The target is a Bacillaceae protein containing an activator of Hsp90 ATPase homologue 1/2-like C-terminal domain. Its site combines a largely hydrophobic helical patch with neighbouring strands and loops that carry aromatic and charged side chains.

Target sequence: MSESNVVQEIKKQATFHAPIEKVWKAVATSDGIAEWFMPNDFKSVEGHQFFIKSQFETSKCEVLTINEPKELSFTWGEFGWIVTFYLEEKEGKTEFTMVHSGWGIPDETIPGTSRTYQTTRNIMDNGWARLVDVSLRKVVERK

Starting antibody Fv: VH: QVQLVQSGAEVKKPGSSVKVSCKASGGSFAHNDSSWVRQAPGQGLEWMGSIEFTFRMPNYAQKFQGRVTITADESTSTAYMELSSLRSEDTAVYYCARDKVSGLQHWGQGTLVTVSS VL: DIQMTQSPSSVSASVGDRVTITCRASQGKSKSVNWYQQKPGKAPKLLIYATPNLQSGVPSRFSGSGSGTDFTLTISSLQPEDFATYYCQQVRYLYTFGQGTKVEIK

In silico complex, binder last:
């Protein structure tokens, strides 16, 4: 299986008019993540296993990297997905990057679903855009 | 006190498509999924598919894969189910239902779709 | 897709009887099952969610139990309003229903 035959990662970038500490709180605490993303029992401890809740089932996750206030990553599910948040403060604003990596072969069906990796990636690409540019922005830029 | 109101009954010819709407009032769509369940005359409940709210991620029963499309419009609080390439065995009452926790707590009144030539 | 098989397909019972309905999943991947009641001409009503949790407003004579592949709905003392068809539902990713169990008056 060639590495070139896998679905491309999703990458979303935004500039938030908020200090890095406020953005970090929104993406690296259970209450913060729940406000824009999904209900969860996250703790900011490397190796901590947690769940994010959706209607279909809870997804098992594990915290991979904590480098406060610059980087957080975690596994999502048992298919190899990794979500990474990068934060960089510039001139009182926060440059935010989300990367969703670990995708499989485009035409393969994700186990337990009715969808291929490619179809799922296309849907989630649009969803991540809304979550970052609308939902997370609303949380971090409120007064 | 969520209420789900579905569009009215339809009579369709084989090979055509139907699109059923389901408008919610009271409550919100936040953290809630929309499911579609049908019931042919004298038969049991058959889950067709759902749309996961956060990513608008659809899941469909294998039987309907390729024929069903489930969508939602949050601005109008309305969910839609479209079924294409209709056959006589698709004659059924089609329900929309909303999942609050892990069960379908709120159900629409049902929409009868009759497929006949 | 996981198949859900209910047993029996129907039961004839009297008011006051204890009624037990069984639901078996084709694979032991799901840890929870929902139960619904449906009367003719009506939409289904949720009774038990994520076994064994009782939905708000449902009488305590209804209970759900089981794990793995075998799940049970029990009505401890059948009432006149309990004559209906009952469905189990697998809730993991794909929401397959059982074929139903009709509870009829004897």
């Amino acid at each position: 299986m060639s590495e070139s035959n896998v679905v491309q990662e999703i990458k979303k970038q935004a500039t938030f008019h908020a200090p890095i500490e406020k953005v970090w709180k929104a993406v690296a605490t259970s209450d913060g993540i729940a406000e824009w993303f999904m209900p969860n029992d996250f703790k900011s401890v490397e190796g901590h296993q947690f769940f994010i809740k959706s209607q279909f089932e809870t997804s098992k996750c594990e915290v991979l990297t904590i480098n406060e206030p610059k980087e957080l990553s975690f596994t999502w599910g048992e298919f190899g997905w990794i979500v990474t948040f990068y934060l960089e403060e510039k001139e009182g604003k926060t440059e935010f990057t989300m990367v969703h990596s670990g995708w499989g072969i485009p035409d393969e069906t994700i186990p337990g679903t009715s969808r291929t990796y490619q179809t799922t990636r296309n849907i989630m690409d649009n969803g991540w855009a809304r979550l970052v540019d609308v939902s997370l922005r609303k949380v971090v830029e409120r007064k | 006190q969520v209420q789900l109101v579905q569009s009215g009954a339809e009579v369709k010819k084989p090979g055509s498509s139907v699109k059923v709407s389901c408008k919610a009032s009271g409550g919100s769509f936040a953290h809630n999924d929309s499911s579609w369940v049908r019931q042919a005359p004298g038969q049991g409940l058959e889950w067709m598919g759902s749309i996961e709210f956060t990513f608008r991620m659809p899941n469909y029963a294998q039987k309907f894969q390729g024929r069903v499309t489930i969508t939602a419009d949050e601005s109008t609080s309305t969910a839609y189910m479209e079924l294409s390439s209709l056959r006589s065995e698709d004659t059924a009452v089609y329900y929309c239902a909303r999942d609050k926790v892990s069960g379908l707590q709120h159900w629409g009144q049902g929409t009868l779709v009759t497929v006949s030539s | 897709d996981i198949q859900m098989t209910q047993s029996p397909s129907s039961v004839s019972a009297s008011v006051g009887d204890r009624v037990t309905i069984t639901c078996r999943a084709s694979q032991g991947k799901s840890k929870s099952v929902n139960w619904y009641q449906q009367k003719p001409g009506k939409a289904p009503k949720l009774l038990i969610y994520a076994t064994p949790n009782l939905q708000s407003g449902v009488p305590s004579r209804f209970s759900g139990s089981g794990s793995g592949t075998d799940f049970t709905l029990t009505i401890s003392s059948l009432q006149p309003e309990d004559f209906a068809t009952y469905y189990c539902q697998q809730v993991r990713y794909l929401y397959t229903f059982g074929q139903g169990t009709k509870v009829e008056i004897k």

All structures and binding effects described here are computed rather than measured. Numbering is sequential along each chain, not by an antibody scheme.

At the start, heavy-chain F55 in CDR-H2 nestles among target residues including M38, W76, W128 and L131, while light-chain CDR-L3 meets target F56 and E57.

## Mutant 1

Heavy-chain H31Q/V101L changes a CDR-H1 histidine that grazes target A34 and a CDR-H3 valine with no stable contact. The pair is expected to enhance affinity and is kept. Q31 has no steady partner and L101 only brushes target K53, so the contacts do not explain the gain.

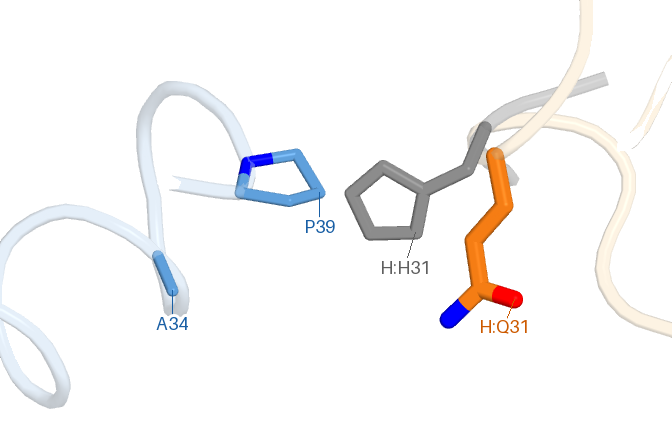
Heavy-chain H31Q near target A34 and P39, with the old side chain gray, the new one orange and target residues blue. In every panel, a dashed line is a polar contact in that particular model; the text counts only contacts that most of the models share.

## Mutant 2

Heavy-chain K100D reverses a non-contacting CDR-H3 charge, and light-chain Y93F removes the hydroxyl from a ring resting on target G112. The combination is predicted to be neutral and is not kept. D100 stays free and F93 still meets G112, suggesting that the hydroxyl is dispensable.

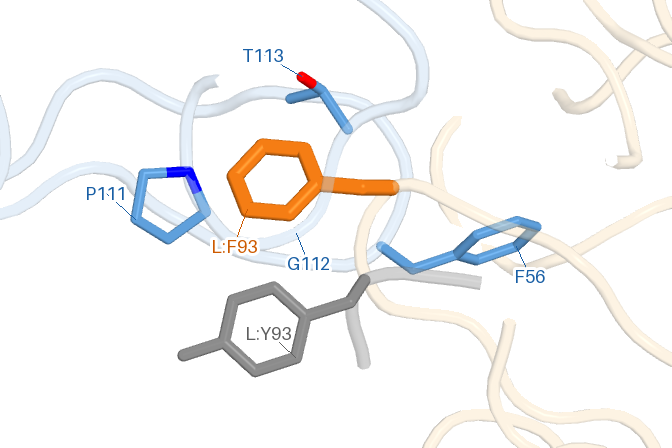
Light-chain Y93F beside target F56, P111, G112 and T113.

## Mutant 3

Heavy-chain E52F replaces a CDR-H2 glutamate grazing target M38, while light-chain R92K replaces a CDR-L3 arginine currently without a partner. The predicted effect is negative. In a shifted pose, F52 lies against target S54 and Q55, and K92 against target E57. Added contacts evidently do not guarantee a better fit.

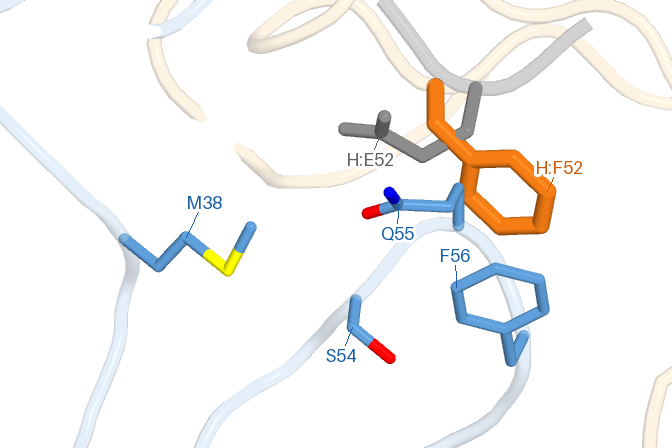
Heavy-chain E52F near target M38, S54, Q55 and F56.

## Mutant 4

In heavy-chain D33N/E52Y/N59L, the first two original residues brush target Q55 and M38, respectively, and N59 hydrogen-bonds to target S114 and R115. This mutant is much less likely to bind, by the model. No reliable pose emerges, leaving the cause unresolved.

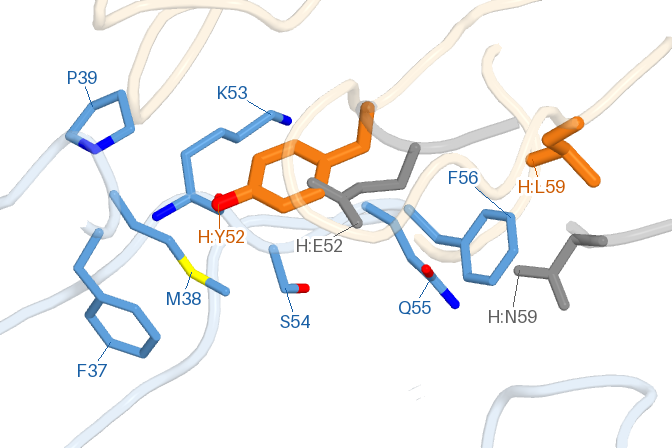
Heavy-chain E52Y/N59L with target M38, K53, Q55 and F56.

## Mutant 5

Heavy-chain P58T/K100D accompanies light-chain Y93F. The backbone of P58, in CDR-H2, hydrogen-bonds to target R115; K100 is free, and Y93 rests on target G112. The set is predicted to be beneficial and is carried forward.

T58 keeps the backbone bond as the pose shifts. F93 gains a backbone hydrogen bond with target F56, against which heavy-chain S50 and E52 now settle. Only P58T distinguishes this from mutant 2, so replacing proline may let the loop seat better in this combination.

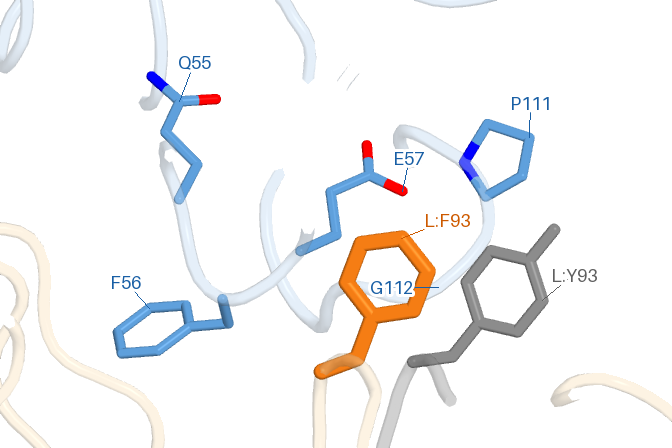
Light-chain Y93F beside target F56, E57 and G112.

## Mutant 6

Heavy-chain R56G/N59D alters two CDR-H2 residues: an arginine lying against the like-charged target R130, and an asparagine touching target F56 and hydrogen-bonding to R115. Affinity is expected to fall sharply. D59 forms a salt bridge with R115, but G56 makes no contact and heavy-chain T54 loses its hydrogen bond to target F37. Glycine may loosen the loop, or aspartate may pull it out of position.

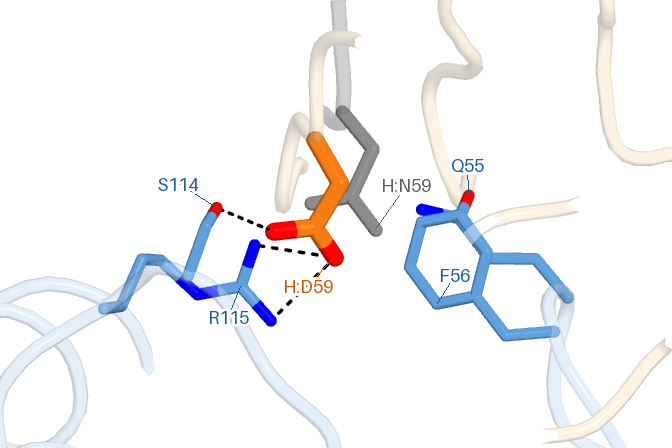
Heavy-chain N59D near target F56, S114 and R115.

## Mutant 7

Heavy-chain Q31I/N59L removes two amides, which hydrogen-bond to the target's A34 backbone and R115, respectively. The predicted effect is strongly negative. I31 loses contact and L59 retains only packing against target F56. Neither side chain can hydrogen-bond, a plausible reason for the loss.

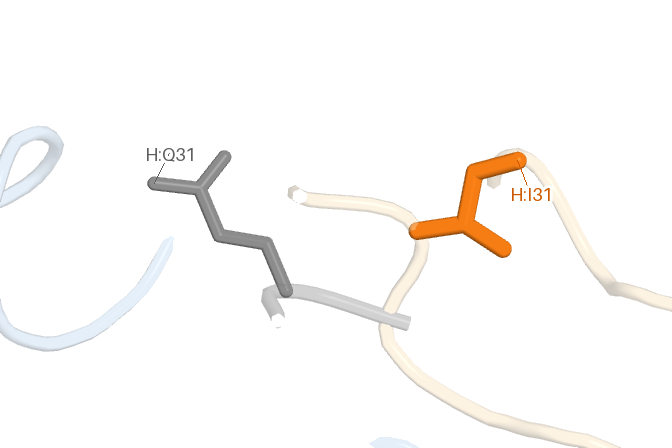
Heavy-chain Q31I, with the old binder laid onto the new pose and no target residue close enough to draw.

## Mutant 8

Heavy-chain R56L removes the charge beside target R130, and light-chain K29I changes a non-contacting CDR-L1 residue. Predicted affinity is about unchanged, so the best design so far stands. Neither new residue engages the target, and the pose shifts. Lost packing may offset any relief from repulsion.

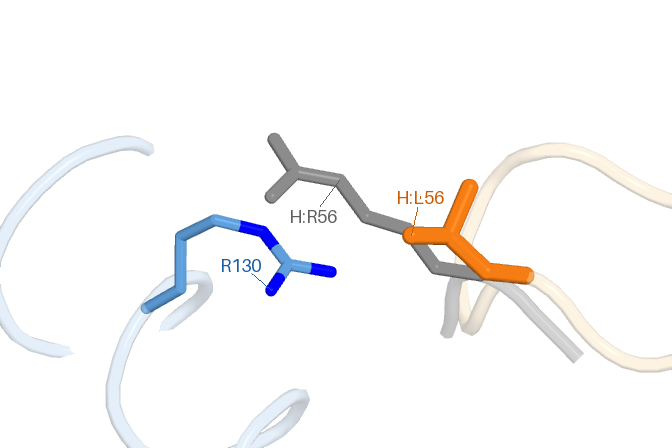
Heavy-chain R56L near target R130.

## Mutant 9

Heavy-chain N59R and light-chain F93L both change neighbours of target F56. N59 also bonds to target R115, while F93 touches target E57 and G112. The pair is predicted to be highly deleterious, and the model cannot place the antibody reliably. Arginine might repel R115, and leucine might fill the ring's space poorly.

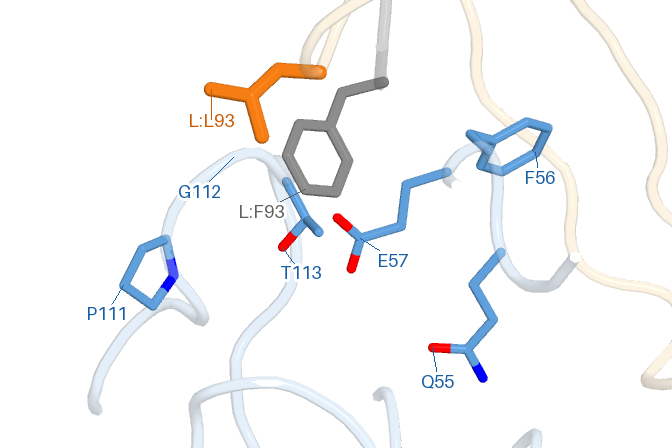
Light-chain F93L laid onto the earlier pose, near target F56, E57 and G112.

## Mutant 10

Heavy-chain S102H changes a free CDR-H3 serine, and light-chain V91P a CDR-L3 valine grazing target F56. This mutant is more likely to bind, by the model, and becomes the best design so far.

P91 still only grazes F56, but H102 meets target F51, and heavy-chain L101 gains target D41 and F51. Closer packing of CDR-H3 against this aromatic strand residue probably helps, although proline may contribute by shaping CDR-L3.

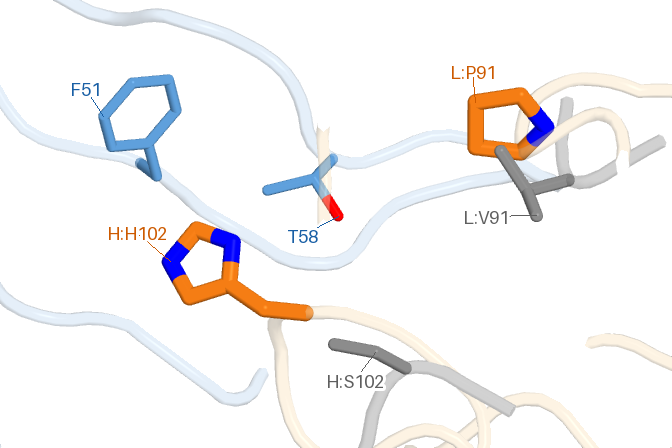
Light-chain V91P and heavy-chain S102H with target F51 and T58.

## Mutant 11

Heavy-chain F53V/R56L replaces a non-contacting CDR-H2 phenylalanine and the arginine near target R130. It is expected to reduce affinity. Neither new residue holds the target, and heavy-chain L101 loses target D41, F51 and T58, suggesting a disturbance that reaches CDR-H3.

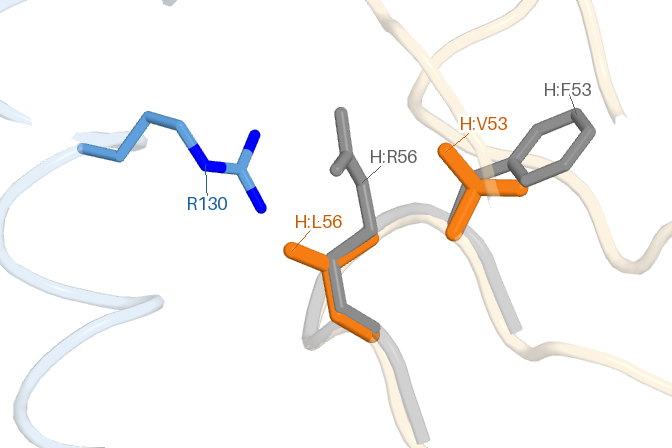
Heavy-chain F53V/R56L with target R130.

## Mutant 12

Heavy-chain R56L, near target R130, now joins light-chain Q55L at a CDR-L2 position away from the interface. The predicted effect is negative. L56 skims R130 and L55 stays free, while light-chain F93 loses its packing against target F56, perhaps through a small rearrangement.

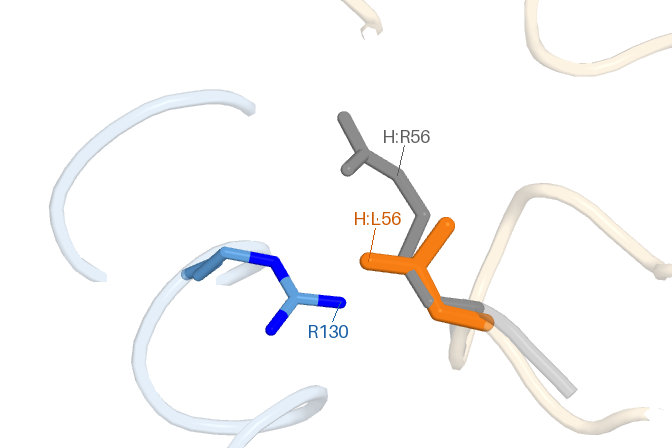
Heavy-chain R56L beside target R130.

## Mutant 13

Heavy-chain N32H/R56L changes a CDR-H1 asparagine brushing target P39 along with the arginine near target R130. It is predicted to be deleterious. H32 still brushes P39, L56 has no partner, and heavy-chain L101 loses target D41. R56L is never tested alone, but its combinations suggest that the apparent repulsion costs little.

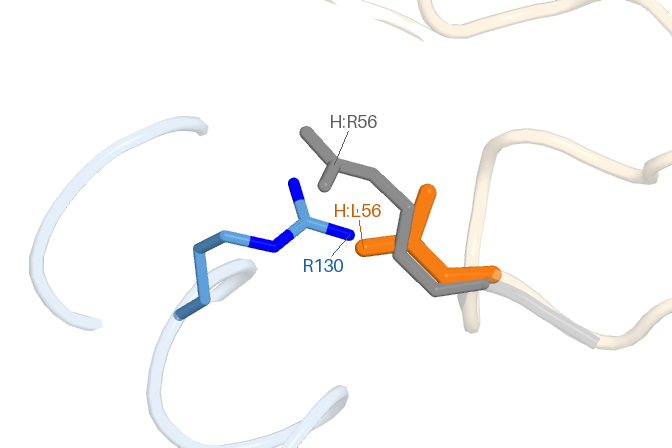
Heavy-chain R56L with target R130.

## Mutant 14

Light-chain K29I/P52S/Y95K alters two non-contacting residues and a CDR-L3 tyrosine that lies against target F56 and hydrogen-bonds to its backbone and to target K53. A large drop in affinity is expected. I29 and S52 remain free, while K95 loses the tyrosine's contacts and brings a positive charge near K53, making it the likeliest cause.

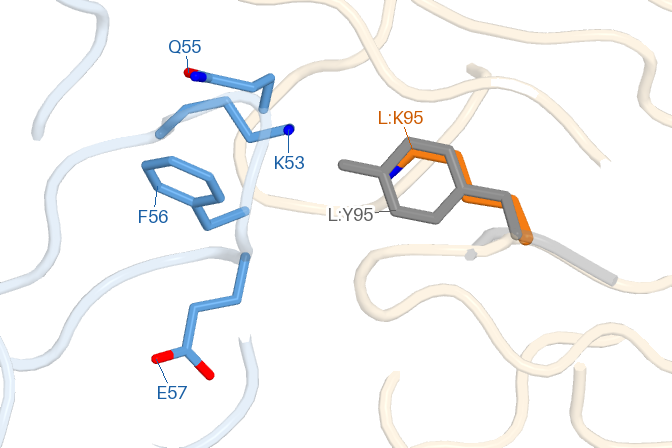
Light-chain Y95K near target K53, Q55, F56 and E57.

## Mutant 15

Heavy-chain N32L/T58V replaces the asparagine grazing target P39 and the threonine whose backbone bonds to target R115. By the model, binding becomes much less likely. V58 keeps that bond, but L32 makes no contact, and light-chain Y95 loses its bond to target K53. One or both of the replaced polar side chains may support loop shape.

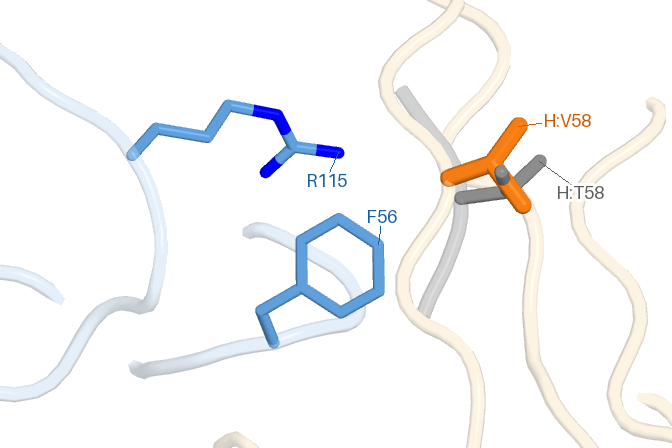
Heavy-chain T58V near target F56 and R115.

## Mutant 16

Heavy-chain N32F/T58S revisits those neighbours of target P39 and R115, while light-chain R92A replaces an arginine now salt-bridged to target E57. The set is predicted to be strongly deleterious. F32 has no partner, S58 keeps the backbone bond, and A92 only skims target E57 and T58. The lost salt bridge and reduced packing around target F56 may both matter.

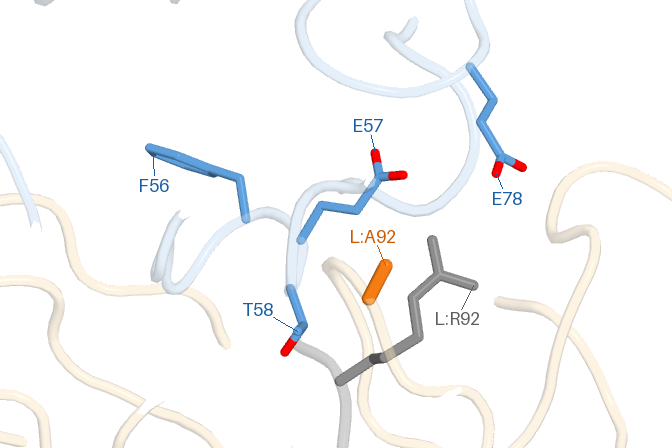
Light-chain R92A near target F56, E57, T58 and E78.

## Mutant 17

Heavy-chain Q31F/D100I accompanies light-chain Y95D. Q31 now hydrogen-bonds to the backbone of target W36, D100 brushes target P39 and K53, and Y95 engages target K53 and F56. These mutations are expected to reduce affinity greatly. I100 keeps its light contacts, but F31 and D95 disengage, so lost hydrogen bonds and packing are the probable explanation.

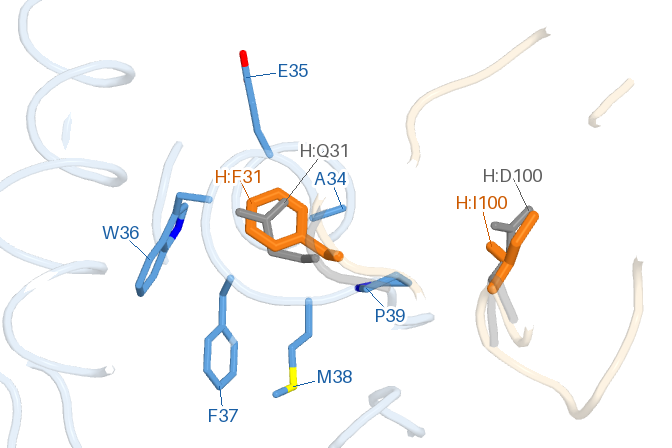
Heavy-chain Q31F/D100I with target A34, W36, F37 and P39.

## The resulting design

Mutant 10 is the best design overall: VH: QVQLVQSGAEVKKPGSSVKVSCKASGGSFAQNDSSWVRQAPGQGLEWMGSIEFTFRMTNYAQKFQGRVTITADESTSTAYMELSSLRSEDTAVYYCARDDLHGLQHWGQGTLVTVSS VL: DIQMTQSPSSVSASVGDRVTITCRASQGKSKSVNWYQQKPGKAPKLLIYATPNLQSGVPSRFSGSGSGTDFTLTISSLQPEDFATYYCQQPRFLYTFGQGTKVEIK

It carries heavy-chain H31Q/P58T/K100D/V101L/S102H and light-chain V91P/Y93F. It is predicted to bind far better than the starting antibody, with moderate confidence in the modelled interface.

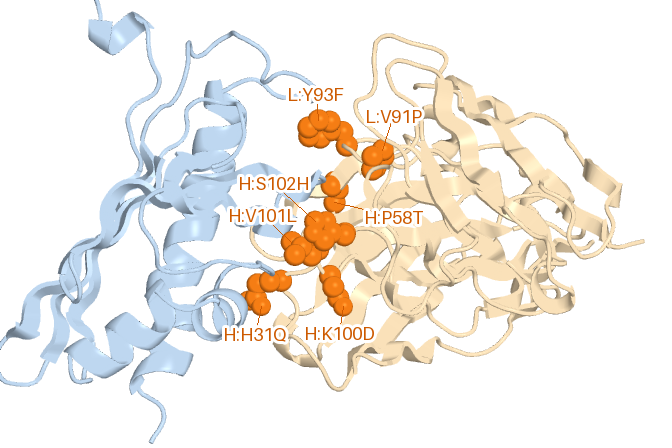
The final complex, with the target pale blue, the binder pale orange and side chains that differ from the start as orange spheres.

The predictions favor hydrophobic or aromatic side chains at three patches. Heavy-chain F55, never varied, fills the helical patch; heavy-chain L101 and H102 cover target F51; and light-chain F93 and Y95 meet target F56, with Y95 also supplying hydrogen bonds. Around them, the favored design has amides at heavy-chain 31 and 59, small polar residues at heavy-chain 32 and 58, and complementary charges: heavy-chain D33 and D99 with target K53, and light-chain R92 with target E57.

Because the mutations come in groups, cautions about single positions remain inferences. The predictions argue against a charge at light-chain 95, hydrophobic replacements at heavy-chain 31 or 32, aromatics at heavy-chain 52, replacing heavy-chain N59, and removing heavy-chain R56 merely because it sits near a like charge.